Designing an antibody Fv against a DUF3126 domain protein

The target is a DUF3126 domain-containing protein, possibly just one domain of it, and the binder is an antibody Fv with a heavy and a light chain.

Target sequence: MKPAEIQAVQAHLRRLLGTQKLTIRAAQTRNGPVELLVDGETIGTVDRDDEDGEVAYHITISVLSEDLPLN

Starting design: VH: QVQLVQSGAEVKKPGSSVKVSCKASGGTLNTYLISWVRQAPGQGLEWMGGIFPSDGSTNYAQKFQGRVTITADESTSTAYMELSSLRSEDTAVYYCARSKRRFQSRYWLEIWGQGTMVTVSS VL: DIQMTQSPSTLSASVGDRVTITCRASQSVYRALAWYQQKPGKAPKLLIYKASRLQSGVPSRFSGSGSGTEFTLTISSLQPDDFATYYCQQTFELPITFGGGTKVEIK

Predicted structure:
Amino acid sequence: MKPAEIQAVQAHLRRLLGTQKLTIRAAQTRNGPVELLVDGETIGTVDRDDEDGEVAYHITISVLSEDLPLN
Amino acid sequence: QVQLVQSGAEVKKPGSSVKVSCKASGGTLNTYLISWVRQAPGQGLEWMGGIFPSDGSTNYAQKFQGRVTITADESTSTAYMELSSLRSEDTAVYYCARSKRRFQSRYWLEIWGQGTMVTVSS
Amino acid sequence: DIQMTQSPSTLSASVGDRVTITCRASQSVYRALAWYQQKPGKAPKLLIYKASRLQSGVPSRFSGSGSGTEFTLTISSLQPDDFATYYCQQTFELPITFGGGTKVEIK
């Protein structure tokens, strides 16, 4: 993803979800993931899909069981 | 239990290369960050680089960029670190380590190999 | 790159003492901070992750605290097994960086 795309998707998600704590970080390795962060913690990834000539951005969020207050 | 078993100690001449292996037993490397960390005698820990074996992506510390190559073989659950153009200051113990969690920013190095002593002398 | 600074570099203590080791990051690492213990001739061992979470099998006398740029490892009552070198490590971004280490020696 280009820097401009990252900024645009980030702004859109912040607006949609009502928070300024959300950040999209460019891949730190070649072919590595574009990361979605909240308060500096990576919670998911962003994948650009341009199949059929239309561009979409897929957001995958993982909730880890160790982060839940389950016994 | 997952264990990381490294190849044996090596003595090398300046200007040569060394390739250290790190084999996982009782588990997988594929979904974790595999790091290489070195420690010169009496010195602290220094991260050299790492690999995500699932897609082969790597990151190298700037100090080692151009001299280090980290690879992985998923079929044998083995990671490799090759350091070229060896100098006497490369004498150190070289560790491999597997992260506690998958790549989602949780690179706490939970499982460590036993270390491989590499001595560079003329 | 994020610089990690540990203090003190060496600490002399007696069994039963409360020991405190400090780690500072050059920029916020939030809670992406780990502590490791290393004994001579051995690989490092993970003690604390995510600033304050105790790794399985680590005695409860070890605790971690802090967030952002300043972190503390505390040993509430030092035991003979605790004489070792301790390292902090940030994992907020690559490259991973370690503190310079704190050697805890018998007084």

The site on the target runs from a loop at Q28 to P33, across strands bearing R25, E35, E41 to T45, D47 and S62, to L64 and the acidic helical pair E66 and D67. Numbering is sequential along each chain, without an antibody numbering scheme. All structures and binding effects described here are computed, and none has been measured. Each mutant is made from the working design, the best so far, and compared with it.

1. Heavy-chain Y107 grazes the target's E35, and light-chain Y30 rests against its D39 and G40. Can you say whether heavy-chain Y107R with light-chain Y30K raises binding? It doesn't; predicted binding falls. The mutant cannot be placed reliably on the target, so its contacts offer no explanation. Positive charges near acidic residues sound attractive, but they may not make up for the lost aromatic rings.

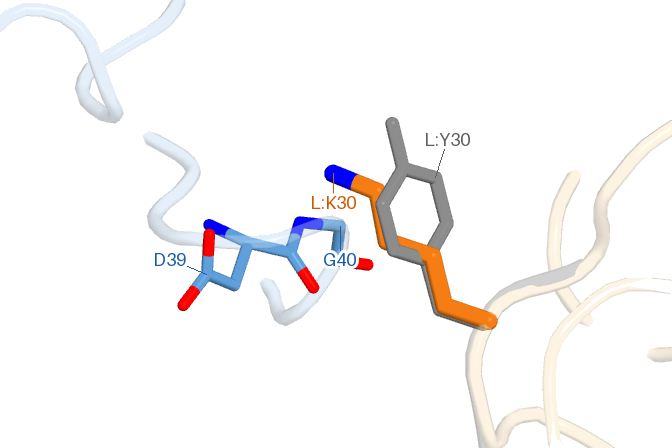
Light-chain Y30K, laid onto the earlier pose beside the target's D39 and G40, with the old side chain gray, the new one orange and target residues blue. Dashes in these pictures mark polar contacts in a single prediction; the text follows the consensus of the predictions, so the two can differ.

2. Heavy-chain T58 brushes the target's T29 and R30, and heavy-chain R106 its T42. Light-chain F92 lies against the target's G40 and makes a backbone hydrogen bond to its R25. Does heavy-chain T58N/R106K with light-chain F92S reduce affinity? Yes, predicted affinity drops, and the pose is uncertain. Losing the ring over G40 is a plausible cause, since glycine leaves room for a flat side chain to approach the backbone.

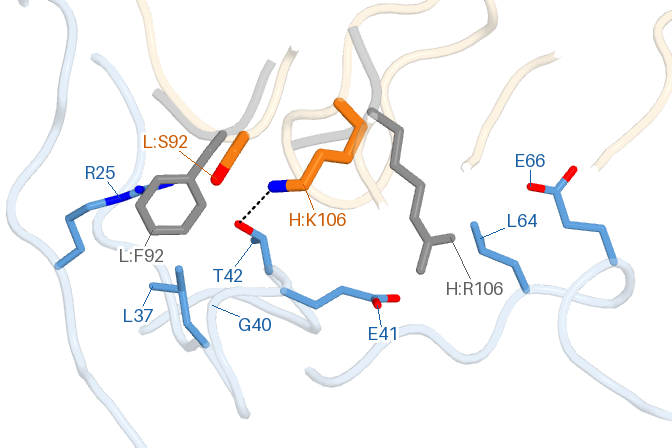
Heavy-chain R106K and light-chain F92S, with target residues including R25, G40, E41 and T42.

3. Neither heavy-chain S105, in CDR-H3, nor light-chain A32, in CDR-L1, keeps steady contact with the target. Does heavy-chain S105P with light-chain A32Q make the binder less effective? No, it is predicted to be far more effective, and it becomes the working design. The proline nestles among the target's P33, E35, T42 and T45, while the glutamine reaches its G40 and E41. Heavy-chain F52 also gains the target's P33, and heavy-chain Y107 hydrogen-bonds to its E35. Both replacements seem to fill unused space, and proline may stiffen the loop too.

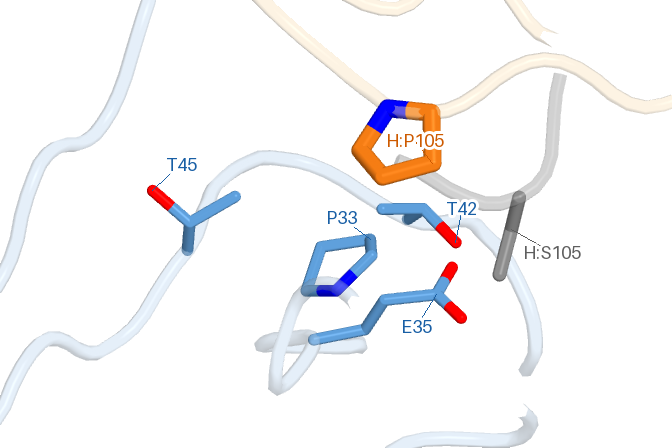
Heavy-chain S105P, with the old binder laid onto the new pose, among the target's P33, E35, T42 and T45.

4. Heavy-chain F52 leans on the target's T29 and P33, and light-chain F92 still covers its G40. What is your call on heavy-chain F52L with light-chain F92V: keep, cut or indifferent? Cut; predicted binding worsens greatly. No dependable pose emerges. Both replacements stay hydrophobic, which hints that the size or flatness of at least one ring matters.

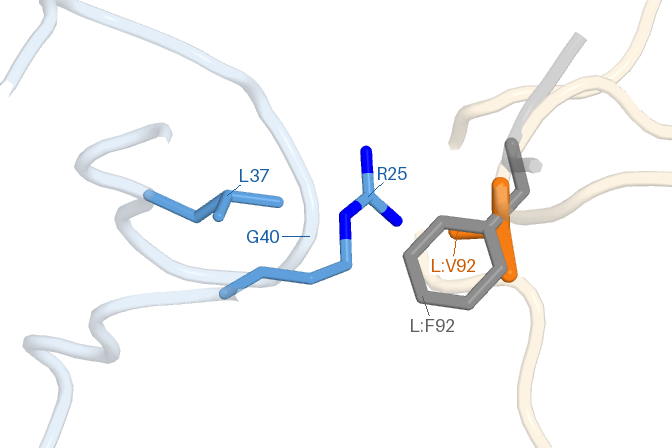
Light-chain F92V beside the target's R25, L37 and G40.

5. In CDR-H2, heavy-chain F52 meets the target's T29 and P33, while heavy-chain T58 only skims T29. Does heavy-chain F52L/T58G retain less affinity than the working design? Yes, it is predicted to retain less. Neither new residue holds on to the target, the pose shifts, and heavy-chain S57, N59 and Y107 lose hydrogen bonds to the target's T29 or Q28. The phenylalanine may help seat the binder on this loop, though glycine's flexibility could also contribute.

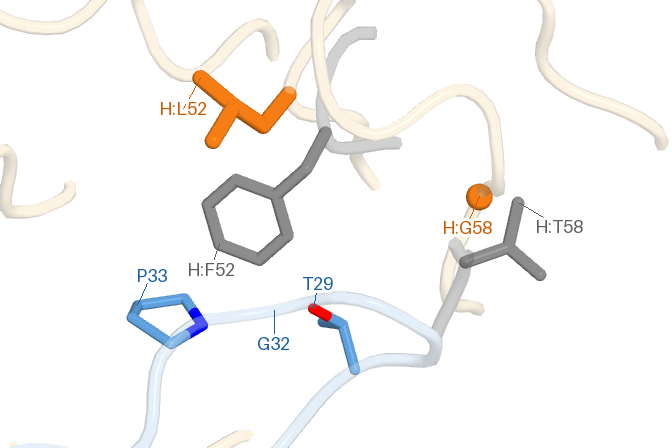
Heavy-chain F52L/T58G near the target's T29, G32 and P33.

6. Heavy-chain R101 has no lasting target contact in the working design, while light-chain K50 forms salt bridges with the target's E41 and D67. Would you say heavy-chain R101T with light-chain K50P raises binding? It doesn't; computed binding is lower. The threonine touches the target's L64, but the proline makes no steady contact. Giving up the lysine's salt bridges probably costs more than the threonine adds.

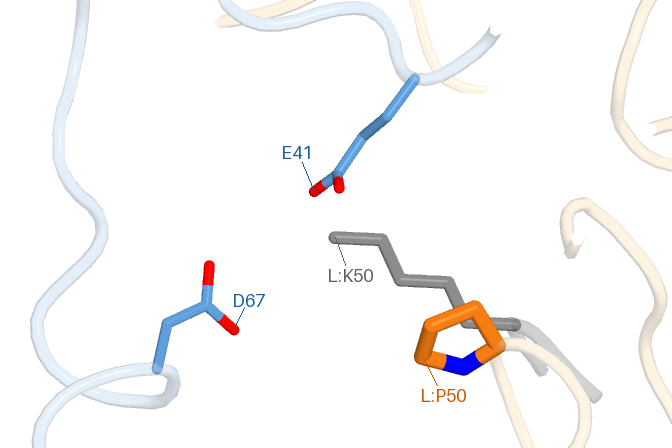
Light-chain K50P beside the target's E41 and D67.

7. Heavy-chain T58 grazes the target's T29, and light-chain Q32 fits against its G40 and E41. Does heavy-chain T58Q with light-chain Q32R reduce affinity? Yes, predicted affinity falls sharply. The new glutamine still only grazes T29. The arginine hydrogen-bonds to the target's T42, but gives up the fit against G40 and E41 and comes close to the target's R25. Repulsion between the arginines is a likely contributor.

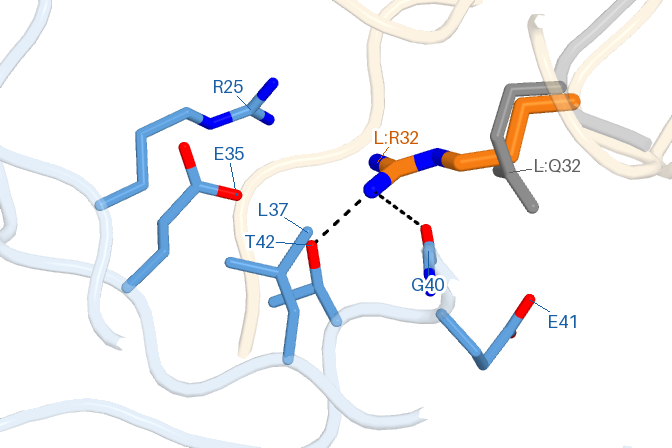
Light-chain Q32R, with target residues including R25, G40, E41 and T42.

8. Heavy-chain Q104 touches the target's I43 and L64, and heavy-chain P105 sits among its P33, E35, T42 and T45. Does heavy-chain Q104F/P105S make the binder less effective? Yes, it is modelled as less effective. The phenylalanine spreads over the target's T42, I43, G44 and S62, but the serine makes only glancing contact. Heavy-chain F52 loses the target's P33 and heavy-chain Y107 its E35, contacts that appeared in mutant 3. This points to the missing proline, although the phenylalanine cannot be judged separately.

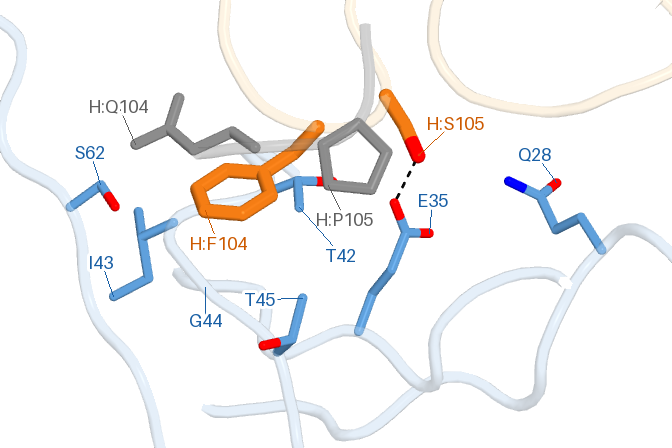
Heavy-chain Q104F/P105S, with target residues including E35, T42 to T45 and S62.

9. Light-chain Q32 meets the target's G40 and E41, and light-chain L94 both rests on its Q28 and hydrogen-bonds to it through the backbone. Is light-chain Q32A/L94I one to keep, cut or shrug at? Cut; predicted binding is much worse. Alanine loses hold of the target, and isoleucine keeps only the backbone bond. Heavy-chain F52 and S57 also lose contacts with the target's loop, suggesting that these light-chain side chains help position the whole Fv.

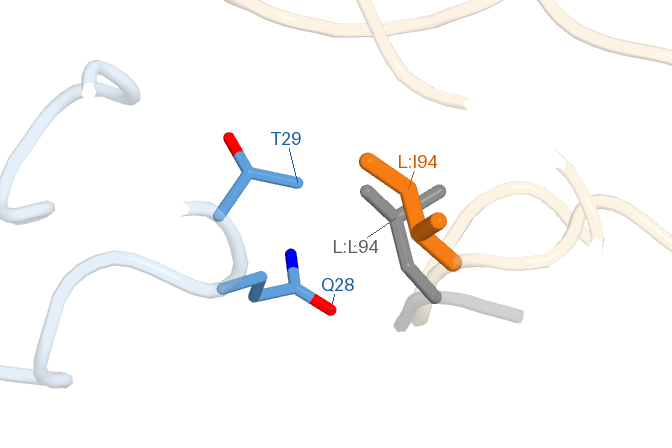
Light-chain L94I beside the target's Q28 and T29.

10. Heavy-chain D55 touches the target's N31, heavy-chain W108 has no steady target contact, and light-chain Y49, a framework residue, hydrogen-bonds to the target's E66. Does heavy-chain D55R/W108I with light-chain Y49R retain less affinity than the working design? No, it is predicted to hold more, and it takes over as the working design. Heavy-chain R55 lies against the target's P33 and forms a salt bridge with its D47. Light-chain R49 pairs with the target's E66 and D67, while heavy-chain I108 stays off the target. Matching charges probably explain the gain, though no replacement is tested alone.

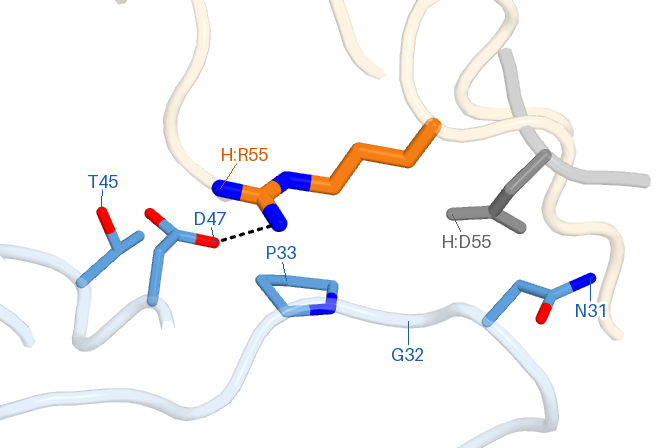
Heavy-chain D55R, with the target's N31, G32, P33, T45 and D47.

11. Heavy-chain S57 now rests against the target's N31, and heavy-chain N59 against its T29. Can you say whether heavy-chain S57D/N59H raises binding? It doesn't; predicted binding declines. Yet the aspartate hydrogen-bonds to the target's T29 and the backbone of R30 to G32, and the histidine to the backbone of its Q28. These contacts do not explain the decline. Burying a charge may be costly, and heavy-chain Q104 also slips off the target's G44 and T45.

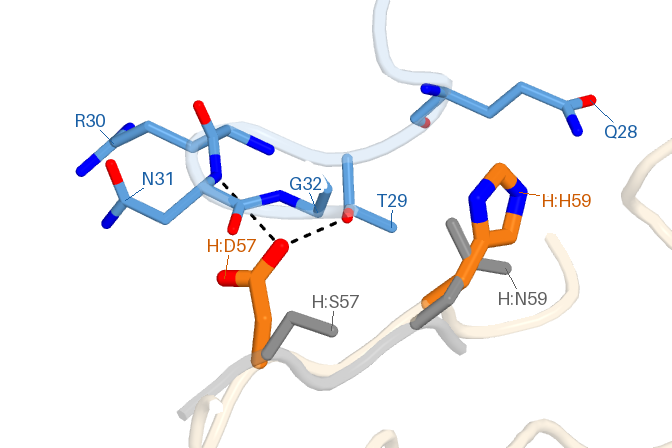
Heavy-chain S57D/N59H along the target's Q28 to G32.

12. Heavy-chain R55 contacts the target's P33 and D47, and light-chain L94 its Q28. Does heavy-chain R55P with light-chain L94Y reduce affinity? Yes, computed affinity goes down. The tyrosine keeps the Q28 contacts and adds the target's T29, but the proline reaches only its N31. The lost salt bridge to D47 seems the likelier cause, and heavy-chain K100 loses one to the target's E66 as well.

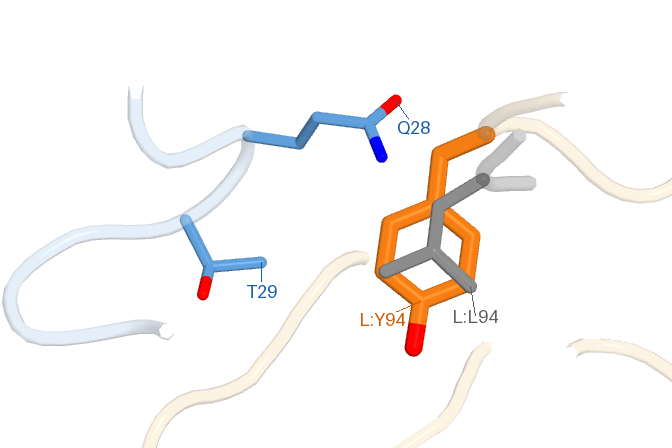
Light-chain L94Y beside the target's Q28 and T29.

13. Heavy-chain R101 hydrogen-bonds to the backbone of the target's T42. Heavy-chain Q104 lies over the target's G44 and T45 and hydrogen-bonds to its S62 and the backbone of T60. Does heavy-chain R101S/Q104L make the binder less effective? No, it is predicted to be more effective, and it is the new working design. The leucine settles against the target's I43, G44, S62 and L64, and the serine also touches L64. Heavy-chain Y32 gains the target's P33 and T45. Covering this partly hydrophobic patch appears to be worth more than the hydrogen bonds surrendered.

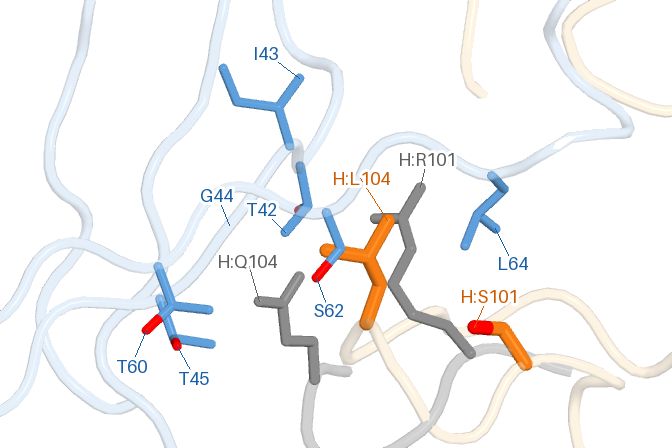
Heavy-chain R101S/Q104L, with target residues including T42, I43, G44, S62 and L64.

14. Heavy-chain L104 covers the target's I43, G44, S62 and L64, heavy-chain Y107 hydrogen-bonds to its Q28 and E35, and light-chain L94 rests on Q28. What is your call on heavy-chain L104D/Y107N with light-chain L94T: keep, cut or indifferent? Cut; predicted binding worsens a great deal. The aspartate holds only the target's L64 and sits near its E66, where like charges should repel. The asparagine loses contact, and the threonine keeps just the backbone bond to Q28. Any of these could contribute.

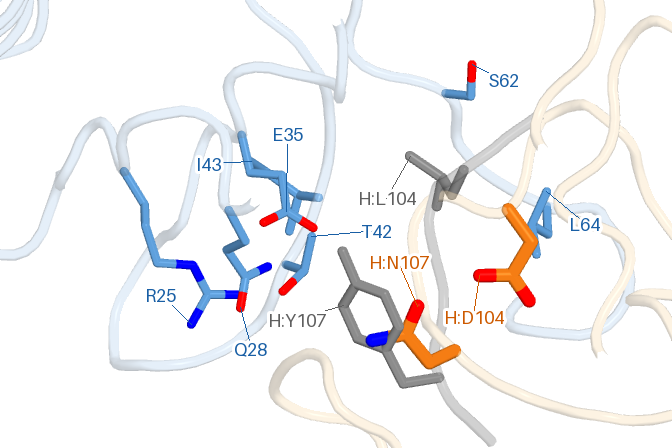
Heavy-chain L104D/Y107N, with target residues including Q28, E35, I43, S62 and L64.

15. Heavy-chain F103 leans on the target's L64 and makes a backbone hydrogen bond to its S62, while light-chain E93 brushes the target's R25 and Q28. Does heavy-chain F103V with light-chain E93D retain less affinity than the working design? Yes, less is predicted. The aspartate gains a salt bridge with R25 and a hydrogen bond to Q28, but light-chain L94 loses its own bond to Q28. The valine touches S62 without the backbone bond and misses L64. These losses apparently outweigh the new charge pair.

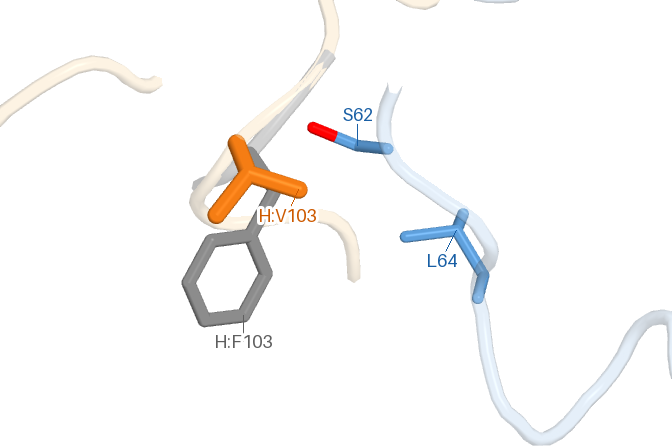
Heavy-chain F103V beside the target's S62 and L64.

16. Heavy-chain L104 spans the target's I43, G44, S62 and L64, and heavy-chain Y107 engages its Q28 and E35. Would you say heavy-chain L104V/Y107R raises binding? It doesn't; modelled binding is lower. The shorter valine contacts only the target's T42 and L64. The arginine forms a salt bridge with the target's E35 and a hydrogen bond to T42, but also approaches its R25. Poorer coverage and charge repulsion may both count against it.

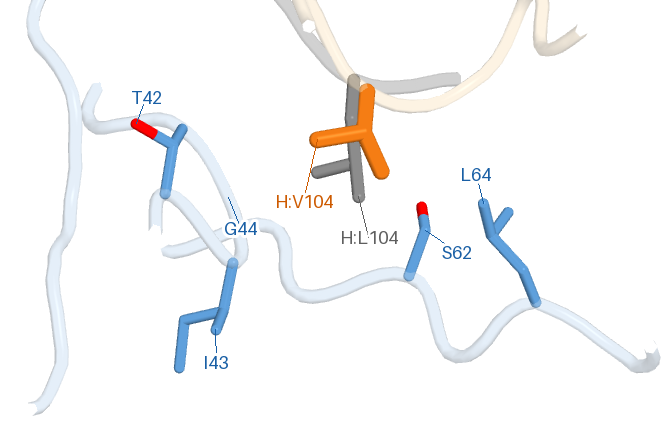
Heavy-chain L104V, with the target's T42, I43, G44, S62 and L64.

17. Heavy-chain S57 touches the target's N31 and hydrogen-bonds to the backbone of its R30 and G32, and heavy-chain S101 meets the target's L64. Does heavy-chain S57D/S101G reduce affinity? Yes, it is predicted to. The aspartate again bonds well to the loop, but neighboring heavy-chain R55 and T58 lose their hydrogen bonds to it, and the glycine leaves L64. As in mutant 11, the aspartate's bonds may not repay the cost of shedding water.

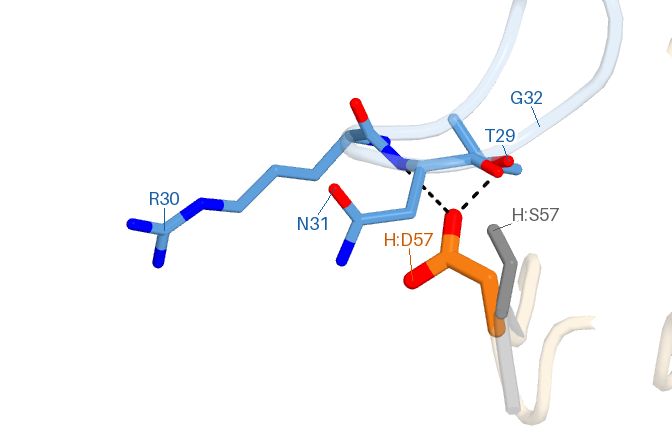
Heavy-chain S57D along the target's T29 to G32.

18. Heavy-chain F103 and L104 both contact the target's S62 and L64, and the leucine also covers its I43 and G44. Does heavy-chain F103I/L104G make the binder less effective? Yes, it is computed to be less effective. The isoleucine touches S62 and L64 but lacks the backbone hydrogen bond, and the glycine makes no steady contact. Light-chain R49 and R53 gain salt bridges with the target's E66 and D67, evidently too little to offset the vacated patch.

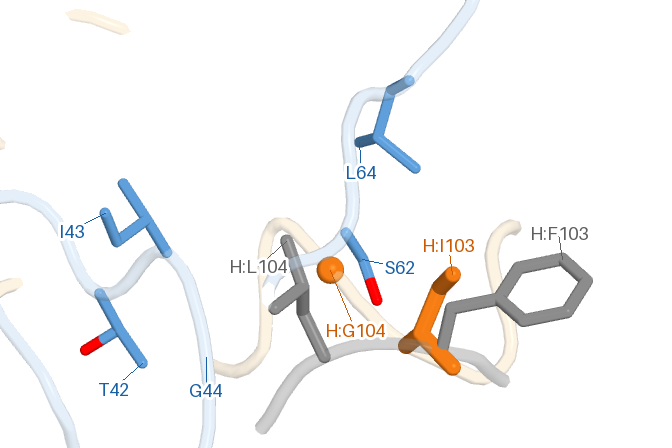
Heavy-chain F103I/L104G, with the target's T42, I43, G44, S62 and L64.

The best design overall is mutant 13, which carries heavy-chain D55R/R101S/Q104L/S105P/W108I and light-chain A32Q/Y49R. Its interface is modelled with confidence, and it is predicted to bind far better than the starting design.

Final design: VH: QVQLVQSGAEVKKPGSSVKVSCKASGGTLNTYLISWVRQAPGQGLEWMGGIFPSRGSTNYAQKFQGRVTITADESTSTAYMELSSLRSEDTAVYYCARSKSRFLPRYILEIWGQGTMVTVSS VL: DIQMTQSPSTLSASVGDRVTITCRASQSVYRQLAWYQQKPGKAPKLLIRKASRLQSGVPSRFSGSGSGTEFTLTISSLQPDDFATYYCQQTFELPITFGGGTKVEIK

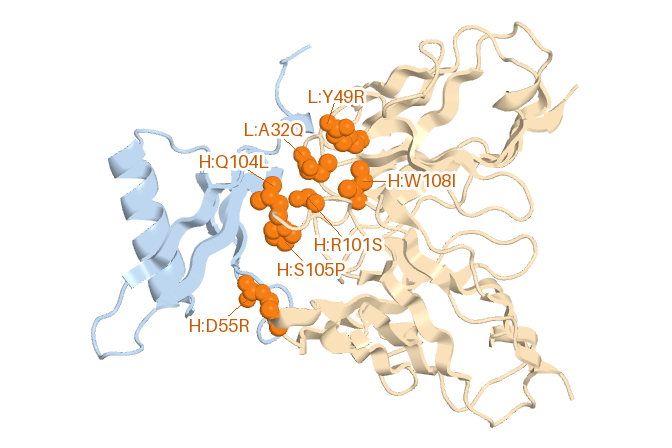
The whole final complex, with the target pale blue, the binder pale orange and the side chains that differ from the start as orange spheres.

Because the replacements always come in groups, preferences at single positions are inferences. At the center of the site, the predictions favor close, nonpolar coverage by CDR-H3: heavy-chain F103 and L104 over the target's I43, G44, S62 and L64, a small serine at heavy-chain 101, and heavy-chain P105 among the target's P33, E35, T42 and T45. Heavy-chain Y107 supplies an uncharged partner for the target's Q28 and E35.

Along the target's Q28 to P33 loop, they favor the ring of heavy-chain F52, neutral hydrogen bonding from heavy-chain S57, T58 and N59, and light-chain L94 against Q28. Around the target's G40, they favor aromatic light-chain Y30 and F92 with neutral light-chain Q32. The acidic edges call for positive side chains: heavy-chain R55 for the target's D47, and heavy-chain R106 with light-chain R49 and K50 for its E41, E66 and D67.

The predictions discourage arginine at light-chain 32 or heavy-chain 107, near the target's R25, and aspartate at heavy-chain 57 or 104. They also weigh against shrinking the rings and the leucine that cover the site, even when the same mutant gains hydrogen bonds or salt bridges elsewhere.